Substitutions in a nanobody designed against 4a-hydroxytetrahydrobiopterin dehydratase

Target, 4a-hydroxytetrahydrobiopterin dehydratase: MAASDRPAALTPEDAYRALKAHPAWIVERDRIHRDLRFGSFTAAMEFVNRVAAVAESVGHHPNVRLHEWCFVELEIYSHVSGGLTARDVELATAIDAIIDERPPT

Starting nanobody (VHH), numbered sequentially: DVQLQESGGGLVQAGGSLRLSCAASGSIDRFDSMGWWRQAPGKEREFVARITASGRKRLADSVKGRFTISIDSAENTLALQMNRLKPEDTAVYYCFAVTKDQYWGQGTQVTVSS

Structure prediction before any mutation:
């Protein structure tokens, strides 16, 4: 049984390992990124609003960039740790749950 | 079934240049982002560069100013131009592409001799 996650900085390898279940998130040293494309501005905005609700619930917030009407970029990191933390992975997991709820087509 | 195939690796003297290419099966336009990672012997894999479907580019601090990432949609390829190479750039370079999942190429060896 793996040790429980703690709110301390993860090594890059531990962050990569923790994110194996979330392969659409790209680990970039002390930050993780998810890039998405939507079919309409309304769909992109709806997604951003759902991400906001999840971020409030988790108590951890991503940087969000909606641009070119249909592209959303998410960036997650932790200020106080000097690296990625279990809270970053928790937020990425919750955001992926939103994405997975969308109809498969 | 996403297939990624790297090319362009090899041996080069320090200060030299190489251009890596990554060919993708099917349209490269379907990906939300593409990029390059590298892994030196005995080290953790390391992010090198990525480019998003919107054309936004990000490069690791260690390669900024020396490496350039690009997509050629007409050629359906991703490229990494590597200039002013250093021995610490020696690694296997992997192409990756992302949608809901991550897809990886087999890697291409880059060796920079002093």
């Amino acid at each position: 049984m793996a040790a429980s996650d703690r709110p301390a900085a993860l090594t890059p390898e531990d962050a990569y390992r923790a994110l194996k279940a979330h392969p659409a998130w790209i680990v970039e040293r002390d930050r993780i990124h998810r890039d998405l494309r939507f079919g309409s501005f309304t769909a992109a905005m709806e997604f951003v609003n759902r991400v906001a609700a999840v971020a409030e619930s988790v108590g951890h917030h991503p940087n969000v960039r909606l641009h070119e009407w249909c592209f959303v970029e998410l960036e997650i990191y932790s200020h106080v740790s000097g690296g990625l933390t279990a809270r970053d992975v928790e937020l990425a997991t919750a955001i992926d749950a939103i994405i997975d709820e969308r109809p498969p087509t | 079934d996403v297939q990624l195939q790297e090319s362009g690796g090899g041996l080069v003297q320090a200060g030299g240049s190489l251009r890596l290419s990554c060919a993708a099966s099917g349209s490269i336009d379907r990906f939300d982002s593409m990029g390059w990672w590298r892994q030196a012997p005995g080290k953790e894999r390391e992010f090198v560069a990525r480019i998003t479907a919107s054309g936004r580019k990000r490069l690791a601090d260690s390669v900024k100013g020396r490496f350039t990432i690009s997509i050629d949609s007409a050629e359906n390829t991703l490229a990494l131009q590597m200039n002013r190479l250093k021995p610490e750039d020696t690694a296997v370079y992997y192409c990756f592409a992302v949608t809901k999942d991550q897809y990886w190429g087999q890697g291409t060896q880059v060796t920079v001799s002093s």

All structures and binding outcomes are computed predictions, not measurements.

(1) K100Y, in CDR3, is predicted to leave binding about unchanged. Lys100 forms a salt bridge with target Asp100, whereas the tyrosine rests against target Ile99 and Pro104. The nonpolar contacts may roughly compensate for the lost charge pair. The starting design remains the parent, the best design so far, from which the next candidate is made.

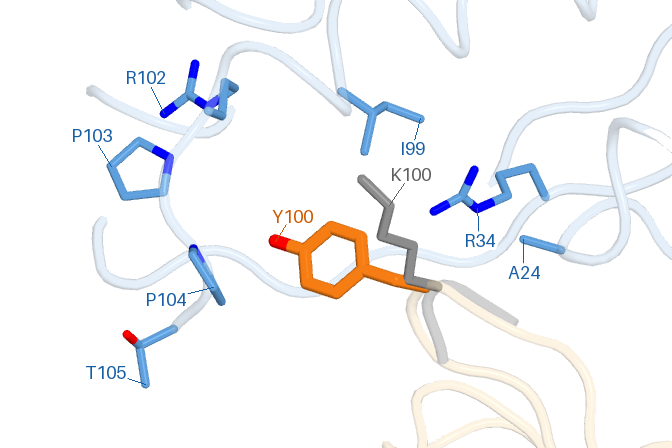
K100Y near target Ile99 and Pro104, with the old side chain gray, the new one orange and target residues blue. The close-ups each come from a single predicted structure, whose polar contacts are dashed; the text goes by what most predictions agree on, which may be fewer bonds.

(2) S54I, in CDR2, is expected to reduce affinity. Ser54 touches target Phe71, and isoleucine additionally reaches target His67 and Glu68. However, binder Arg50 loses its salt bridge to target Glu28 and its contact with target His33, suggesting that the added bulk disturbs the loop's fit. Serine is retained.

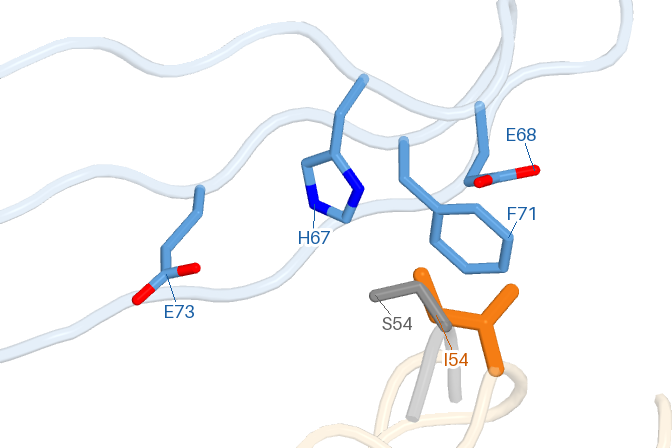
S54I with target His67, Glu68, Phe71 and Glu73.

(3) The CDR2 substitution R56F is predicted to weaken binding. Arg56 lies against target Arg65 and His67 and forms a salt bridge with target Glu73; phenylalanine keeps only the His67 contact. The bridge appears to outweigh any repulsion from Arg65, and a new hydrogen bond from binder Ser33 to target Asp35 does not make up the loss. The parent stands.

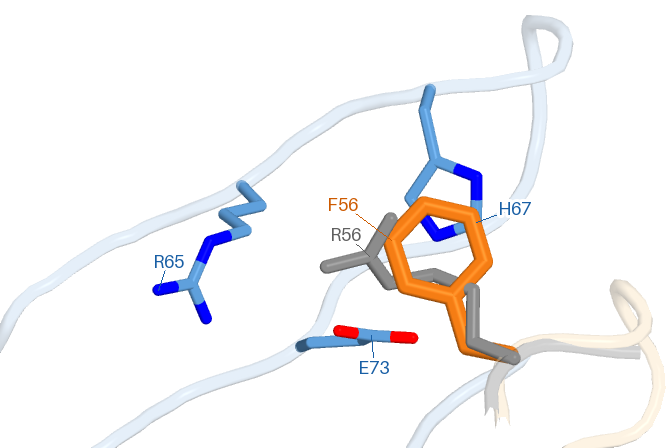
R56F with target Arg65, His67 and Glu73.

(4) With V98L, in CDR3, affinity is expected to fall. Valine contacts target Ala24 and Ile26, while leucine meets only Ala24, and binder Arg50 loses its salt bridge to target Glu28. The longer side chain may shift how the nanobody sits, and it is not adopted.

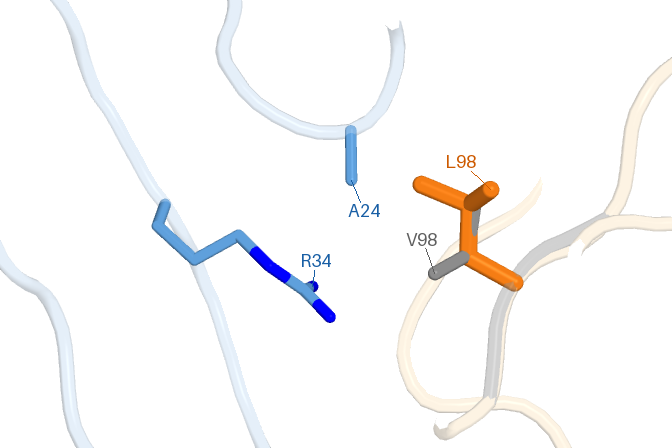
V98L near target Ala24 and Arg34, with the old binder overlaid on the new pose.

(5) F96R, also in CDR3, is predicted to weaken binding. The phenyl ring's contact with target Ile26 gives way to a hydrogen bond to the backbone of target Pro23. Gains elsewhere, including a salt bridge between binder Asp32 and target Arg102, are insufficient, which suggests that Ile26 prefers a hydrophobic partner here. Phe96 stays.

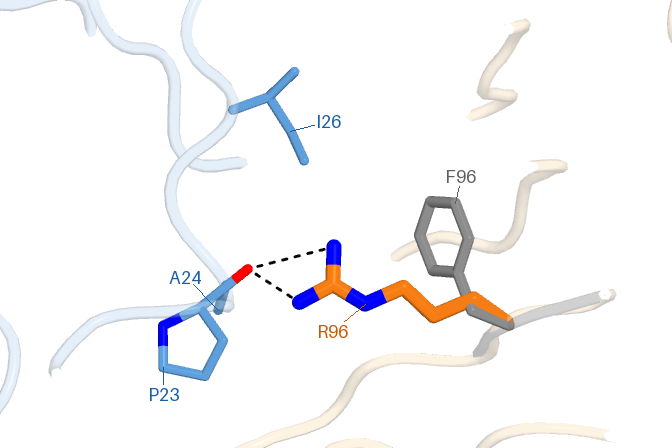
F96R near target Pro23, Ala24 and Ile26, with the old binder overlaid on the new pose.

(6) D32N, in CDR1, is expected to enhance affinity. Asp32 sits against target Asp35, pairing two acidic residues. Asparagine preserves that contact and adds a hydrogen bond to the Asp35 backbone, while binder Ser33 also gains a hydrogen bond to Asp35. A neutral amide of similar size probably fits better because it can donate hydrogen bonds. This candidate becomes the parent.

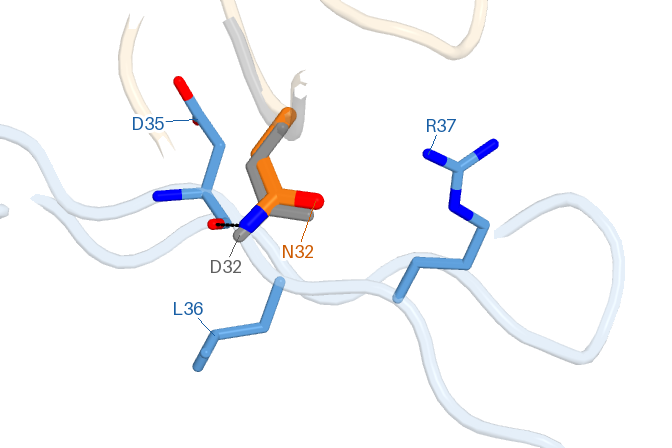
D32N with target Asp35, Leu36 and Arg37.

(7) R56Y is predicted to weaken binding greatly. Tyrosine touches target Arg65 and Glu73 but gives up the Glu73 salt bridge and the contact with target His67, which also loses its hydrogen bond to binder Ser54. Binder Arg50 now pairs with Glu73, yet both aromatic replacements point to a need for positive charge at position 56 itself. Arginine is retained.

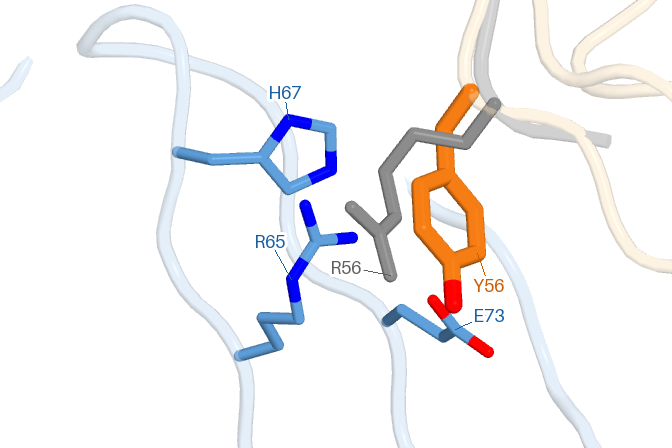
R56Y with target Arg65, His67 and Glu73.

(8) For Q102Y, in CDR3, expected affinity is about that of the parent. Both side chains lie against target Pro23, but only glutamine hydrogen-bonds to its backbone. New contacts from binder framework residues Glu44 and Arg45 to target Pro12 and Tyr16, respectively, may offset that loss. The substitution is not carried forward.

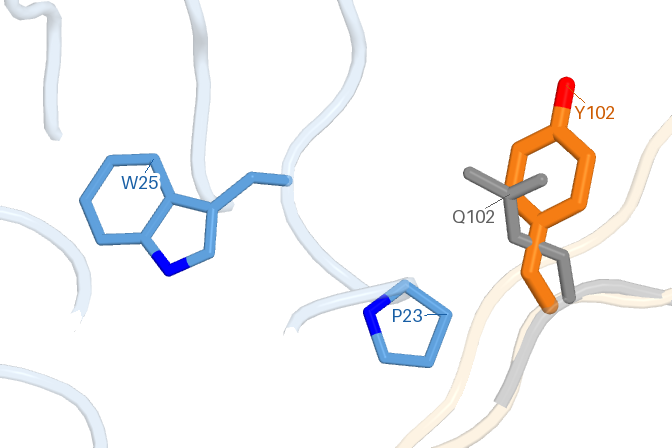
Q102Y with target Pro23 and Trp25.

(9) R30Y, in CDR1, makes no clear difference to predicted binding. Arginine and tyrosine each only graze target Arg37, so this side chain seems to contribute little to the interface. The parent is unchanged.

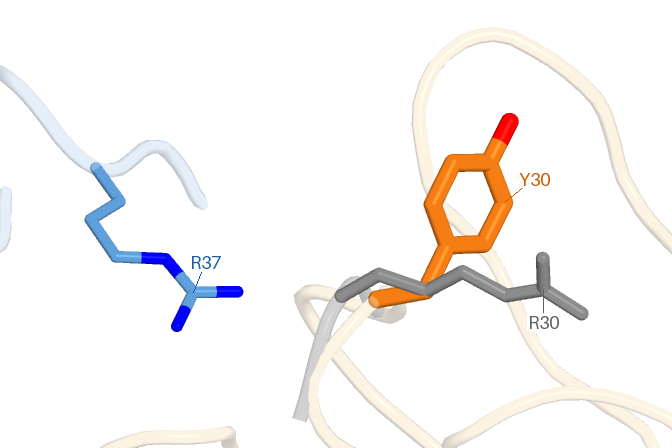
R30Y with target Arg37.

(10) The CDR2 substitution T52N is predicted to strengthen binding. Threonine scarcely reaches target Asp35 and Glu73, whereas asparagine hydrogen-bonds to both and rests against Asp35. Its amide appears well placed to link the two acidic residues. Binder Arg45 and Arg56 also gain packing against target Tyr16 and Glu73, respectively. T52N joins D32N in the parent.

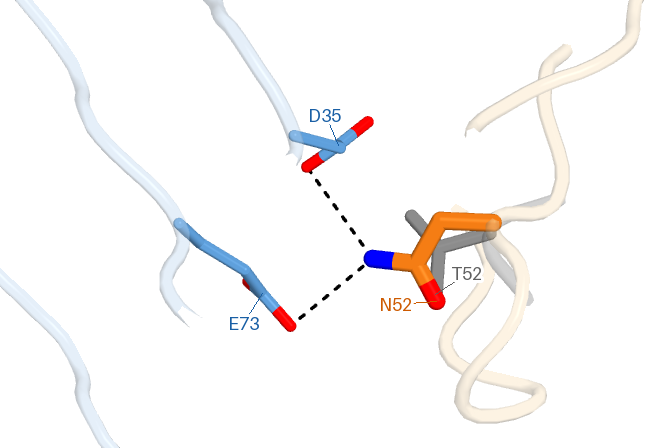
T52N with target Asp35 and Glu73.

(11) F31I, in CDR1, is expected to leave affinity much the same. Phe31 makes only marginal contact with target Arg37 in this parent. Ile31 hydrogen-bonds to Arg37 through its backbone, an interaction that needs no particular side chain, which may explain the tolerance. Phe31 is kept.

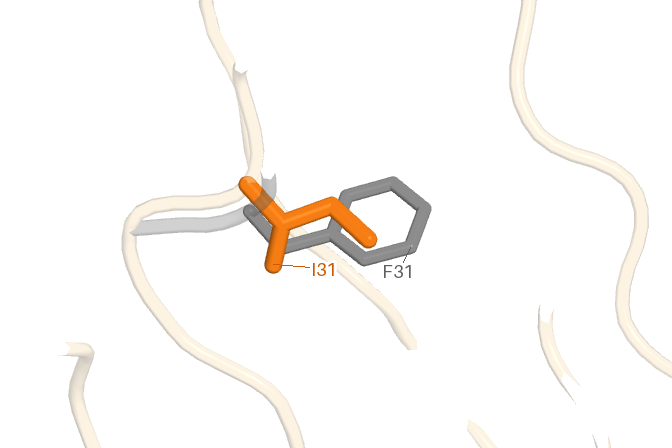
F31I, with no target residue near enough to be drawn.

(12) With A53I, in CDR2, binding is predicted to weaken. Alanine sits against target Phe71; isoleucine keeps that contact and extends to target Arg37. At target Glu73, binder Ser54 gains a hydrogen bond but binder Arg56 loses packing. The branched side chain may nudge the loop out of its preferred position. The parent keeps alanine.

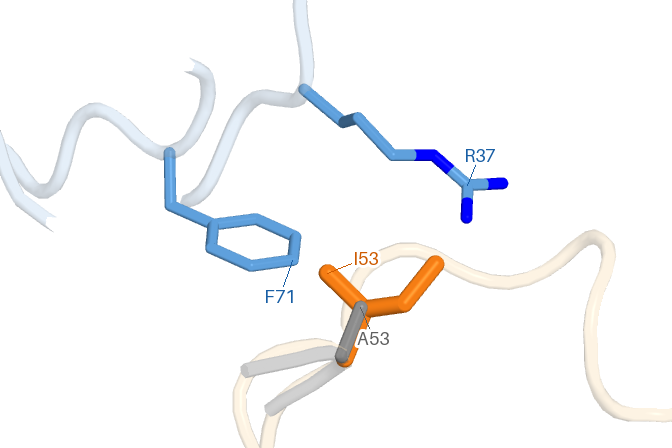
A53I with target Arg37 and Phe71.

(13) N32Q is expected to reduce affinity. Glutamine still touches target Asp35 but lacks asparagine's hydrogen bond to its backbone. The hydrogen bonds from binder Ser33 to Asp35 and from the binder Asp29 backbone to target Arg37 also disappear. One extra methylene seems to misplace the amide and unsettle CDR1, and Asn32 is retained.

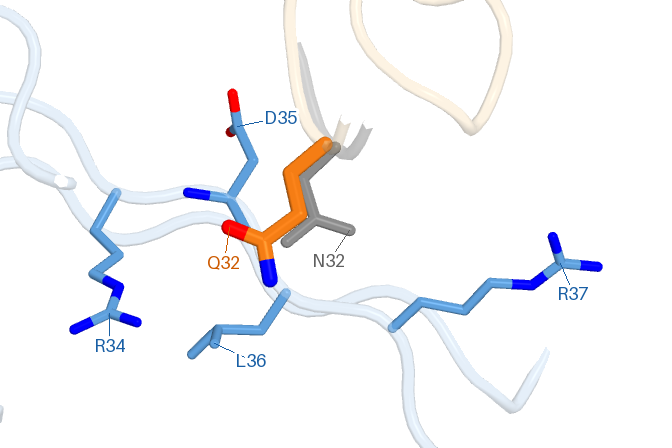
N32Q with target Arg34, Asp35, Leu36 and Arg37.

(14) K100N is predicted to strengthen binding. In this parent, Lys100 merely brushes target Pro23, Ala24 and Arg34, while asparagine hydrogen-bonds to Arg34. A short, neutral polar group plausibly suits this arginine better than lysine or the tyrosine tried earlier. Binder Arg58 gains a salt bridge to target Glu75, although binder Arg50 loses one to target Asp35. The candidate becomes the parent.

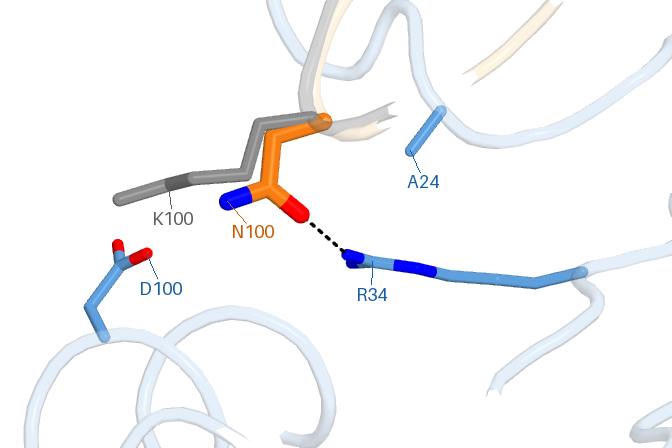
K100N with target Ala24, Arg34 and Asp100.

(15) For N52R, affinity is expected to drop. Arginine replaces asparagine's hydrogen bonds to target Asp35 and Glu73 with salt bridges to both. Meanwhile, binder Ser33 loses its hydrogen bond and packing with Asp35, and binder Trp37 parts from target Tyr16. Despite its complementary charge, the long side chain may disrupt the surrounding fit. Asn52 stays.

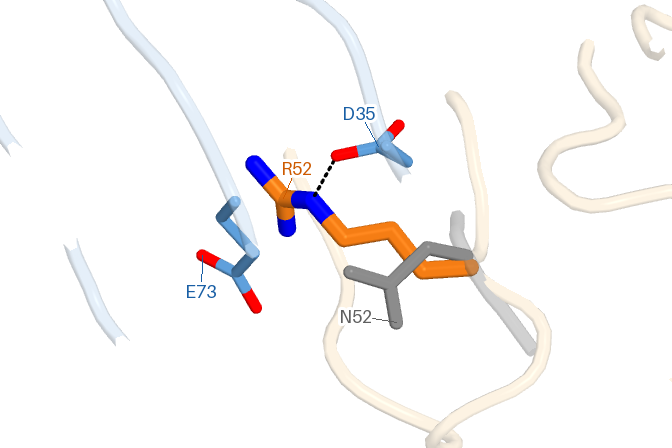
N52R with target Asp35 and Glu73.

(16) A53V is predicted to weaken binding sharply. Like isoleucine, valine adds target Arg37 to alanine's contact with target Phe71. Binder Ser33 and Trp37 lose packing against target Asp35 and Tyr16, respectively. Both variants suggest little room for a branched residue, though the contacts do not explain why the smaller valine costs so much. The parent stands.

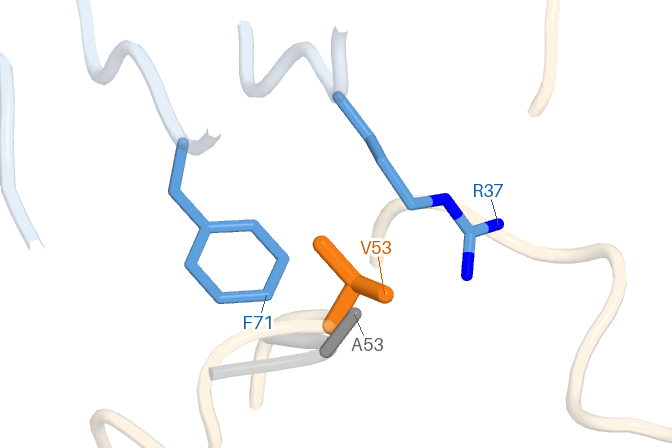
A53V with target Arg37 and Phe71.

(17) R50Q, in CDR2, is expected to reduce affinity greatly. Arg50 forms a salt bridge with target Glu28 and a hydrogen bond with target His33, lying against both. Glutamine hydrogen-bonds to target His33 and Asp35 and touches target Ile26, but leaves Glu28. Binder Asn32 and Ser33 also lose their hydrogen bonds to Asp35, so the arginine probably supports CDR1 as well as supplying charge. It is retained.

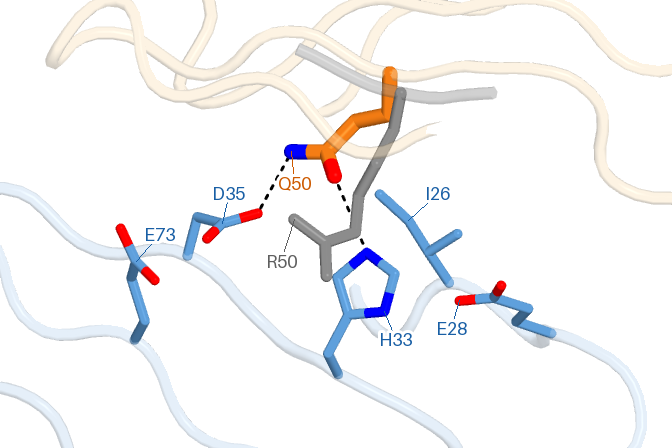
R50Q with target Ile26, Glu28, His33 and Asp35.

The best design is candidate 14, which carries D32N, T52N and K100N. It is predicted to bind far more strongly than the starting nanobody, and its interface is modelled with confidence.

Final sequence: DVQLQESGGGLVQAGGSLRLSCAASGSIDRFNSMGWWRQAPGKEREFVARINASGRKRLADSVKGRFTISIDSAENTLALQMNRLKPEDTAVYYCFAVTNDQYWGQGTQVTVSS

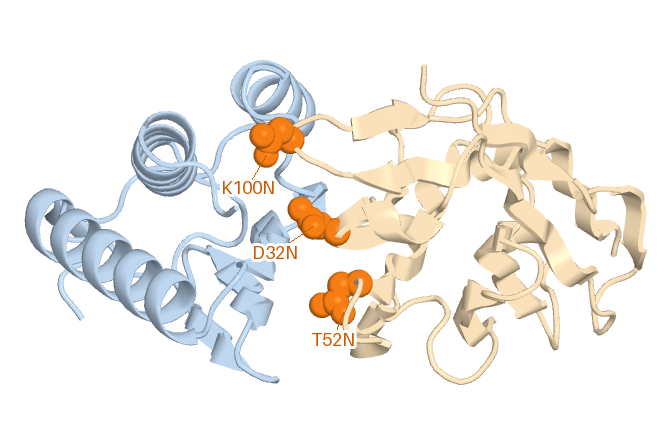
The final complex, with the target pale blue, the binder pale orange and the side chains changed by D32N, T52N and K100N as orange spheres.

Against this target, the predictions favor short, neutral hydrogen-bonding side chains facing the charged strand residues Arg34, Asp35 and Glu73. Asparagine fills this role at binder positions 32, 52 and 100, supported by Ser33. They also favor arginine at binder positions 50 and 56, paired with target Glu28 and Glu73, and the hydrophobic binder residues Phe96 and Val98 over target Ile26. Beside target Phe71, binder positions 53 and 54 do best with small side chains.

The predictions disfavor removing either arginine, placing charge at position 96, adding branched bulk at 53 or 54, and lengthening Asn32, Asn52 or Val98. The replacements tried at binder positions 30, 31 and 102 make little difference. Extra contacts, even salt bridges, can lower predicted affinity when they come at the expense of the surrounding fit, particularly around target Asp35.